# Designing a minibinder against a bacterial toxin

The target is a bacterial toxin, or possibly one domain of it: MKDIRWNTEKNQKLIDERGISFENIVDYLERGEILEVFDHPNQDKYKAQKVFSIQITDYVYLVPFVETESEIFLKTIIPSRQATKKHRGGK

The starting design was a 74-residue minibinder: QNLQELLNELLFLIEFFIYIFYYFKNQNGADEEDAAEDMKFYKKEAKDMEKEFKKAIKKQAKEQKKKKKKKKLQ

Structure prediction before any mutation:
Amino acid sequence: MKDIRWNTEKNQKLIDERGISFENIVDYLERGEILEVFDHPNQDKYKAQKVFSIQITDYVYLVPFVETESEIFLKTIIPSRQATKKHRGGK
Amino acid sequence: QNLQELLNELLFLIEFFIYIFYYFKNQNGADEEDAAEDMKFYKKEAKDMEKEFKKAIKKQAKEQKKKKKKKKLQ
């Protein structure tokens, strides 16, 4: 698996404000527990930029990231009621 | 990194959030209250990134003033 990195100050802010961390996300990525991967609609300009959709317990999170040949850089972790509702129908 | 890269990241994030917002809104069973709640998180992320961009602009302006002062003294 590529190296996974993030901004440590942002990680602490996510822990403080949302109770979730990039380490939590890595656990799901390493197990291949990913619901969807969104490509950026502007592939000419932003080809390396994508979003993971990941279910953790009863909630789905959107995780924007930048992917290069050598690494994945996680940008943030966003809870989504829309994504949660979509995937609840499958369970 | 430089200001152009930060600006590109901000615009990219906004454009990506708009795309994702409409992707889910166009699904069967879409709920406007759920969309409105998600938009609050997207707006907060964009605002936080705009704040970092403004910090970078301010830092660059300080550096340009230092260069101009140093060049004038030479």
């Amino acid at each position: 698996m590529k190296d996974i990195r993030w901004n440590t100050e942002k990680n602490q802010k996510l822990i403080d404000e949302r109770g979730i961390s990039f380490e939590n996300i890595v656990d799901y990525l390493e197990r291949g527990e990913i619901l969807e991967v969104f490509d950026h609609p502007n592939q000419d300009k932003y080809k390396a930029q994508k979003v993971f959709s990941i279910q953790i317990t009863d909630y789905v999170y959107l995780v924007p990231f930048v992917e290069t040949e050598s690494e994945i850089f996680l940008k943030t972790i966003i809870p989504s009621r829309q994504a949660t509702k979509k995937h609840r129908g499958g369970k | 990194q430089n200001l152009q890269e930060l600006l590109n990241e901000l615009l990219f994030l906004i454009e990506f959030f708009i795309y994702i917002f409409y992707y889910f809104k166009n699904q069967n069973g879409a709920d406007e209250e759920d969309a409105a709640e998600d938009m609050k998180f997207y707006k907060k992320e964009a605002k936080d990134m705009e704040k970092e961009f403004k910090k970078a602009i301010k830092k660059q302006a300080k550096e340009q003033k230092k260069k101009k002062k140093k060049k004038k003294l030479q």

Structures and binding changes here were computed rather than measured, and reflect how a predictive model judged each variant's interface.

## Contacts along both helices

Step 1 applied F24M+D48I to the starting design, the first template, and predicted binding was sharply reduced. On the binder's first helix, F24 had nestled against target F38, Q82, A83 and K86, whereas methionine kept only Q82 and A83. On the second helix, isoleucine gave up D48's salt bridge to target K13. Either loss could have contributed.

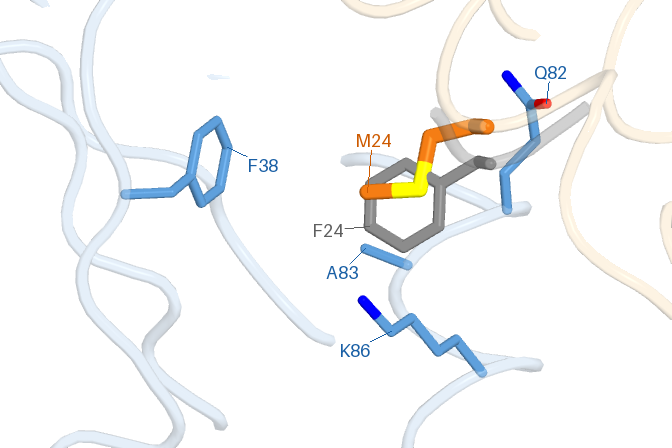
F24M beside target F38, Q82, A83 and K86, with the old side chain in gray, the new one in orange and target residues in blue. In every panel, a dashed line is a polar contact in that particular model; the text counts only contacts that most of the models share.

With E45Q in step 2, the modelled interface deteriorated. E45, on the second helix, had formed salt bridges with target K10 and R18, hydrogen-bonded to T76 and rested against T76 and I78. Glutamine only grazed target K10 and E17. Since it is similar in size but neutral, the negative charge was probably what suited this basic patch.

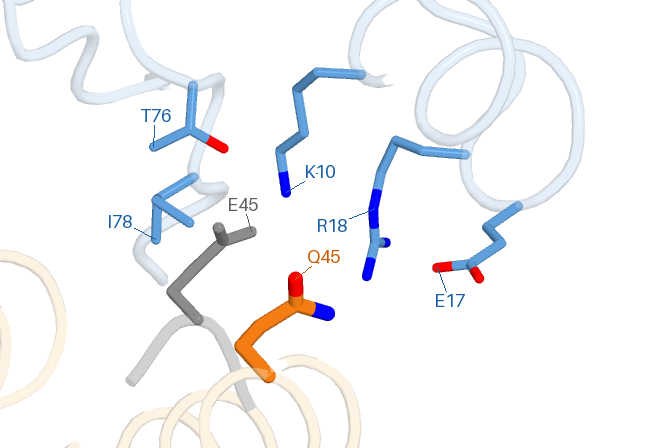
E45Q with target K10, E17, R18, T76 and I78.

Step 3, G29V, left predicted binding essentially unchanged. In the loop between the helices, the glycine backbone had hydrogen-bonded to target K85, while valine leaned on K86 instead. Binder D31 also lost its salt bridge to K85, but A30 and D34 picked up nearby contacts, perhaps compensating. The template stayed as it was.

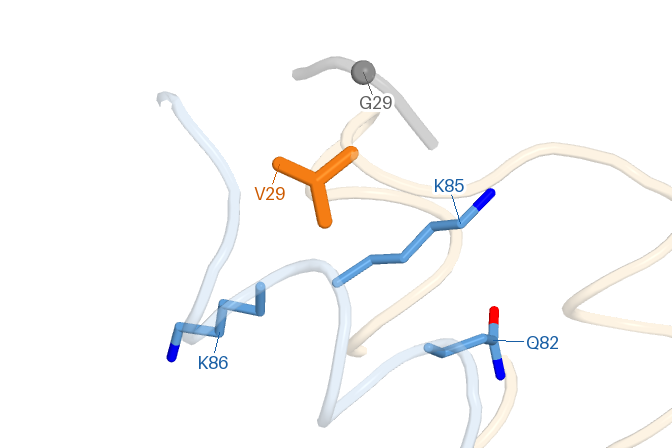
G29V near target Q82, K85 and K86.

Predicted affinity also held steady for E15P+E37R in step 4, and the pair was not kept. Proline dropped E15's contact with target H40. On the second helix, arginine lay against target R81 as E37 had, despite now bringing like charges together. Neither original side chain seems to have been essential.

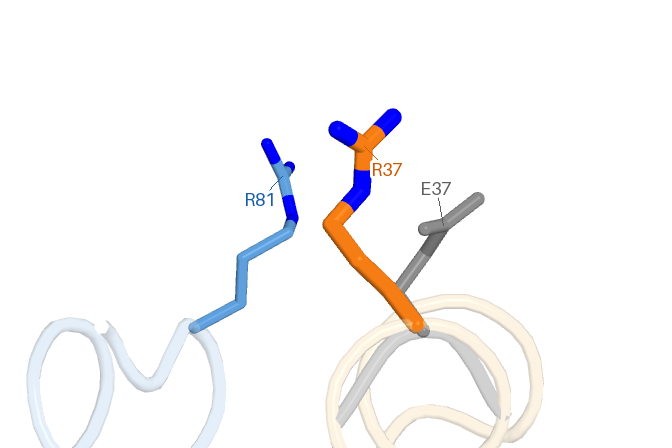
E37R next to target R81.

Step 5 tried Y23K+D48S, and predicted affinity was lower. Late in the first helix, Y23 had hydrogen-bonded to target E36 and K86 while touching F38. Lysine kept the F38 contact and formed a salt bridge with E36, but placed a positive charge near K86. Serine lost D48's salt bridge to target K13, so the cost cannot be assigned to either mutation alone.

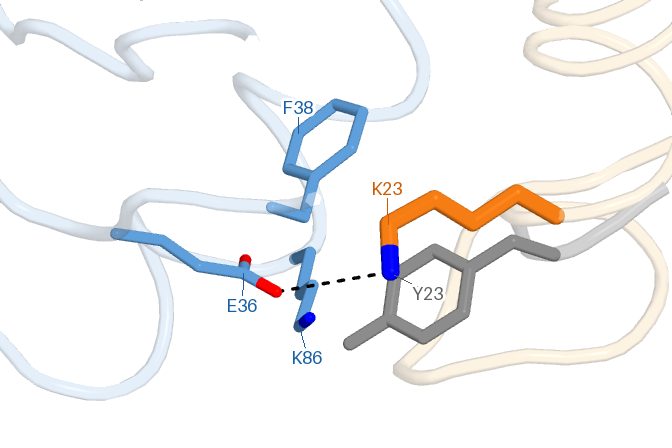
Y23K among target E36, F38 and K86.

## Around the target's S80 to K86 segment

In step 6, D38A made the modelled interface deteriorate severely. D38, on the second helix, had hydrogen-bonded to target S80 and Q82 and to the backbone of R81 and Q82. With alanine, which cannot make those side-chain bonds, the binder could no longer be placed reliably. An aspartate at the start of a helix can cap exposed backbone NH groups and complement the helix's partial positive charge, which was plausibly its role here.

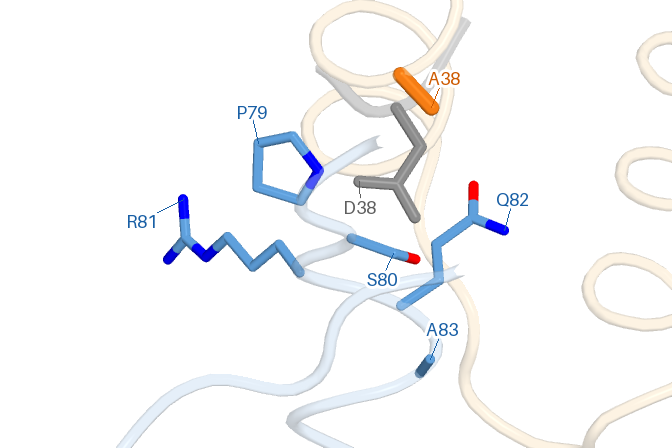
D38A beside target P79, S80, R81, Q82 and A83.

Step 7 substituted serine, D38S, and predicted binding was again greatly reduced. Serine still hydrogen-bonded to target S80 and the backbone of R81 and Q82, but lost the other bond to Q82 and the packing on S80. Together with the alanine result, this suggests that the site needs aspartate's charge and reach, which a small hydroxyl cannot supply.

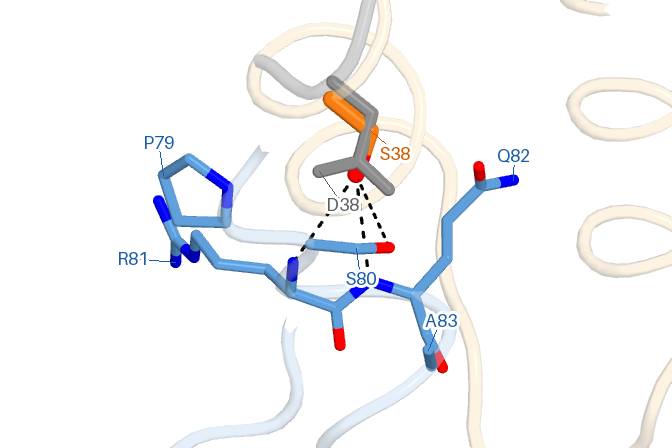
D38S beside target P79, S80, R81, Q82 and A83.

For I20K+F24P in step 8, predicted affinity fell. Binder I20 had sat against target V51, while lysine only brushed F38, and proline retained none of F24's contacts. Further back along the first helix, F12 and F16 lost their interactions with target H40. Removing hydrophobic surface and putting proline in a helix may both have unsettled the fit.

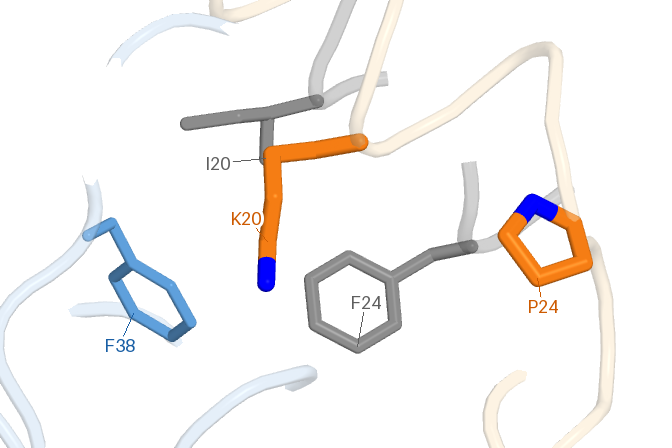
F24P and I20K near target F38, with the old binder laid onto the new pose.

G29E, in step 9, made no appreciable difference to predicted binding. Glutamate found no lasting partner, and both glycine's backbone bond to target K85 and binder D34's salt bridge to R81 disappeared. As with valine, the loop appeared tolerant of change. The starting design remained the template.

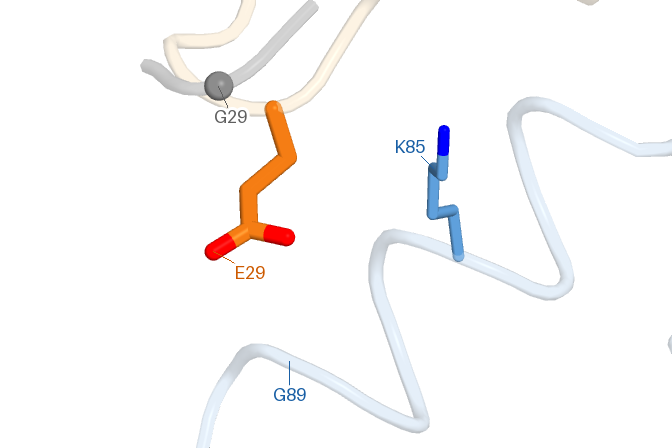
G29E near target K85 and G89.

## The first helix and the target's sheet

Step 10 introduced L11I+F17L, and predicted binding was improved. L11 had only skimmed target Y46, and isoleucine made no consistent contact. Leucine at position 17 rested on target I78, as phenylalanine had. Elsewhere, binder I20 gained a contact with target F38, and F24 with L62. The helix may have settled more comfortably, though neither mutation was tested alone. Both were carried into the new template.

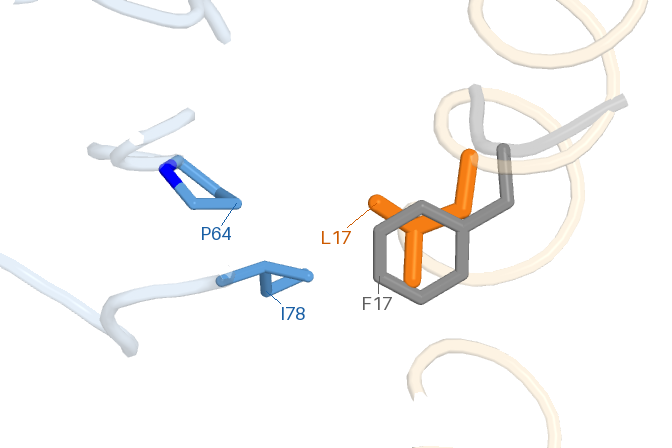
F17L beside target P64 and I78.

With F12G in step 11, the modelled interface improved substantially. Glycine gave up the ring's contact with target Y46 but kept the backbone hydrogen bond to H40. New backbone hydrogen bonds ran from binder N8 to target Y46 and from L13 to Q49, while L13 traded packing on P64 for Q49.

Glycine usually destabilizes a helix, but removing the bulky ring probably let this stretch approach the target closely enough for its backbone to take part. F12G joined the template.

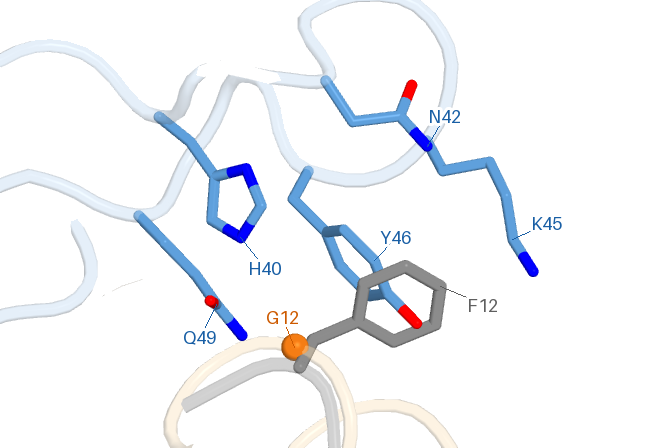
F12G with target H40, N42, K45, Y46 and Q49.

## The central face and outlying positions

Step 12 combined I20L+F41N, with predicted affinity about level with the new template. Leucine kept I20's contact with target F38 and added V51. On the second helix, F41 had covered target R18, I78 and P79, whereas asparagine hydrogen-bonded to the backbone of P79. Gains may have offset the lost packing, and the pair was not adopted.

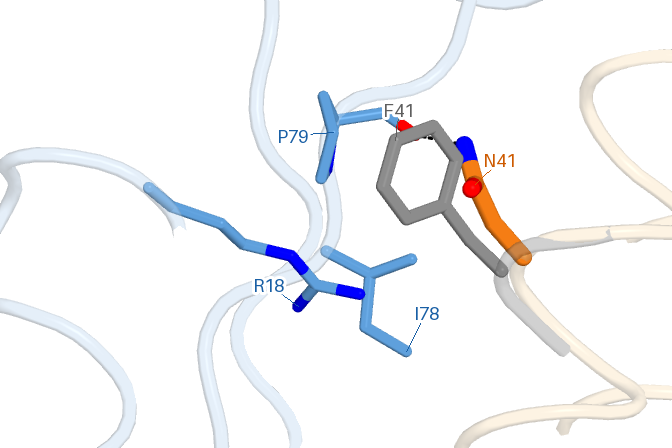
F41N beside target R18, I78 and P79.

After E63S in step 13, predicted binding was effectively unchanged. This position lies far along the second helix, where neither glutamate nor serine made sustained contact with the target. The template kept E63.

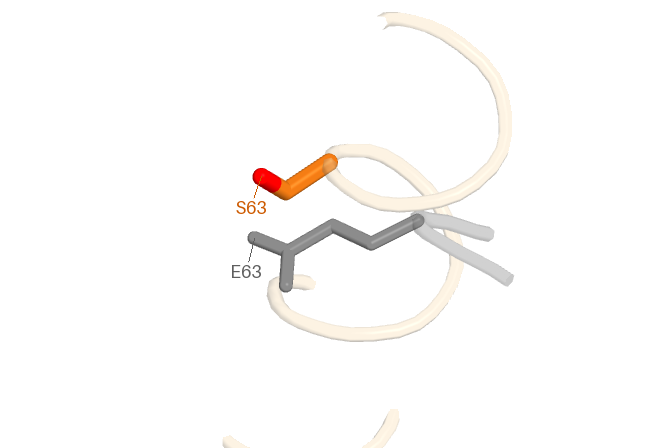
E63S, with no target residue close enough to be drawn.

The modelled interface deteriorated with F24K+K44E in step 14. Lysine at 24 formed a salt bridge with target E36 and still touched F38 and Q82, but lost packing on L62, A83 and K86 and brought its charge near K86. Binder Y23 also lost its hydrogen bond to K86.

On the second helix, K44 had paired with target E17 while sitting near the like-charged K13. Glutamate instead paired with R18 and sat near E17. That exchange looks roughly balanced, making the lost ring a plausible but unproven cause.

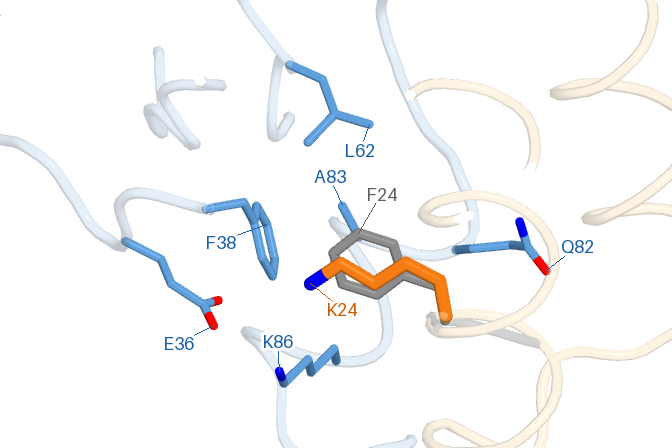
F24K among target E36, F38, L62, Q82, A83 and K86.

Step 15, E32A+E63S, had no notable effect on predicted affinity and was not retained. These second-helix positions had no persistent target partner before or after mutation, which likely explains their tolerance.

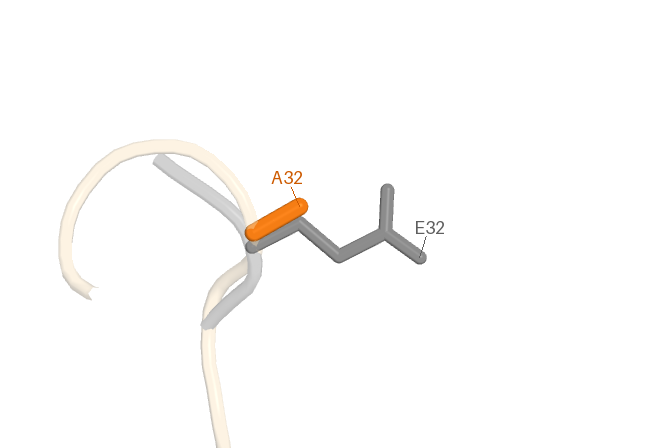
E32A, with no target residue near enough to show.

## The stretch facing target H40 and Q49

In step 16, L13I left the modelled interface much as it was. Isoleucine preserved leucine's backbone hydrogen bond to target Q49 and its packing on K75, losing only the packing on Q49. The site seemed to accept either shape, and the template kept leucine.

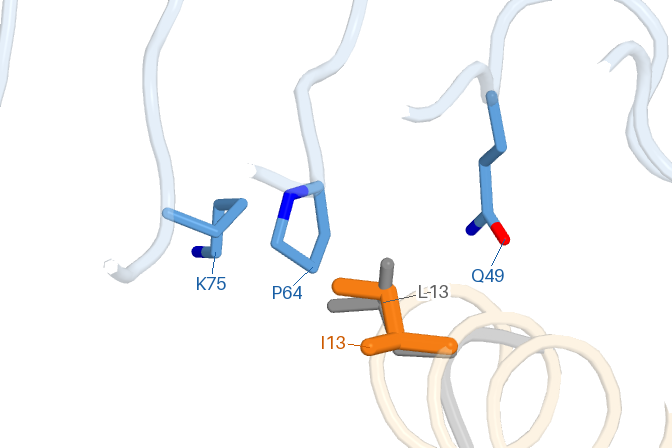
L13I with target Q49, P64 and K75.

Predicted affinity was far lower for F16P in step 17. In the middle of the first helix, F16 had fitted against target F38, D39, H40, P41, Q49, K50 and V51. Proline reached only H40 and V51. Binder N8 and E9 also lost their backbone bonds to the target, along with E9's salt bridge to K75. Proline probably both left the site underfilled and distorted the helix.

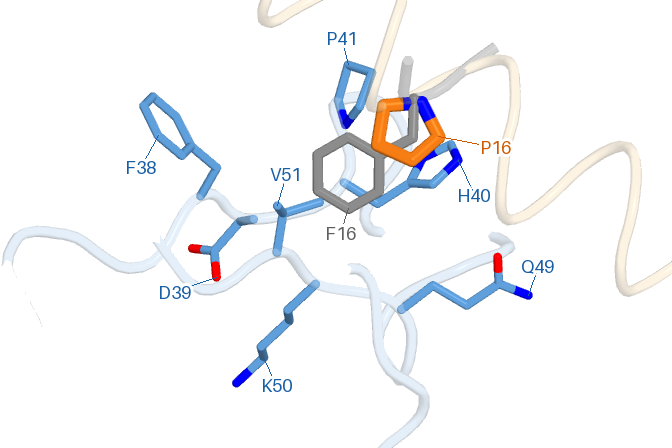
F16P against target F38 through P41 and Q49 through V51.

Step 18 tested F16A+F24V, and predicted binding was reduced. Alanine touched only target H40, while valine kept Q82 and K86 but lost F38, L62 and A83. Hydrogen bonds from binder Y23 to target K86 and from the K25 backbone to Q82 went too. Alanine suits helices, so lost packing is a likely explanation, although the two mutations cannot be separated.

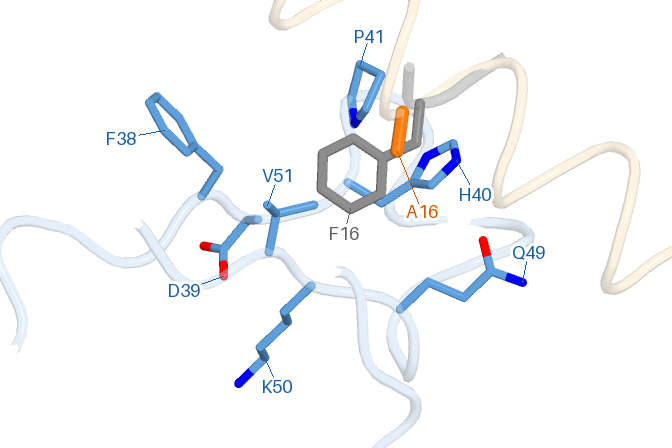
F16A against target F38 through P41 and Q49 through V51.

## What this target wants from a binder

The best design was the template from step 11, carrying L11I+F12G+F17L. Its interface was modelled with confidence, and its predicted binding was greatly improved over the start.

Its sequence was: QNLQELLNELIGLIEFLIYIFYYFKNQNGADEEDAAEDMKFYKKEAKDMEKEFKKAIKKQAKEQKKKKKKKKLQ

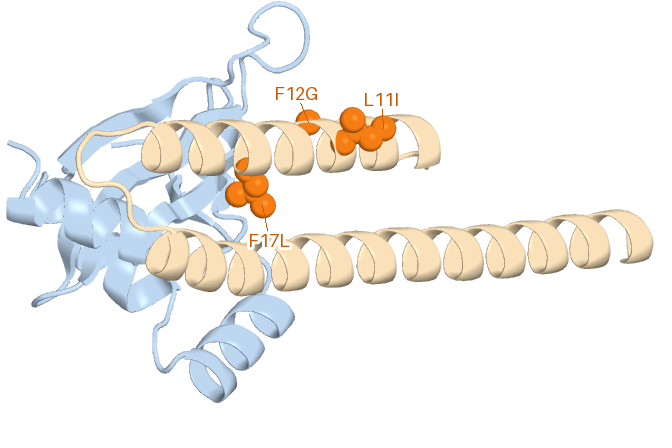
The final complex, with the target in pale blue, the binder in pale orange and side chains that differ from the start as orange spheres.

On the first helix, the predictions favor glycine over phenylalanine at position 12, apparently allowing a close backbone approach to target Y46 and Q49. They favor a large aromatic at 16, filling the site around target H40 and V51. F24, against target F38, L62 and the Q82 to K86 segment, also looks worth keeping: every variant replacing it fared worse, though each carried another mutation. I11 and L17 were supported as a pair.

On the second helix, the predictions favor acidic side chains, above all aspartate at 38 for target S80, R81 and Q82, and glutamate at 45 for K10 and R18. The evidence for D48 near target K13, as for Y23 on the first helix, is weaker because it came only from paired mutations.

The changes to avoid, by these predictions, are neutralizing D38 or E45, restoring the ring at 12, and putting proline or a small side chain at 16. Binder positions 29, 32 and 63 tolerated the substitutions tried, but offered no predicted gain.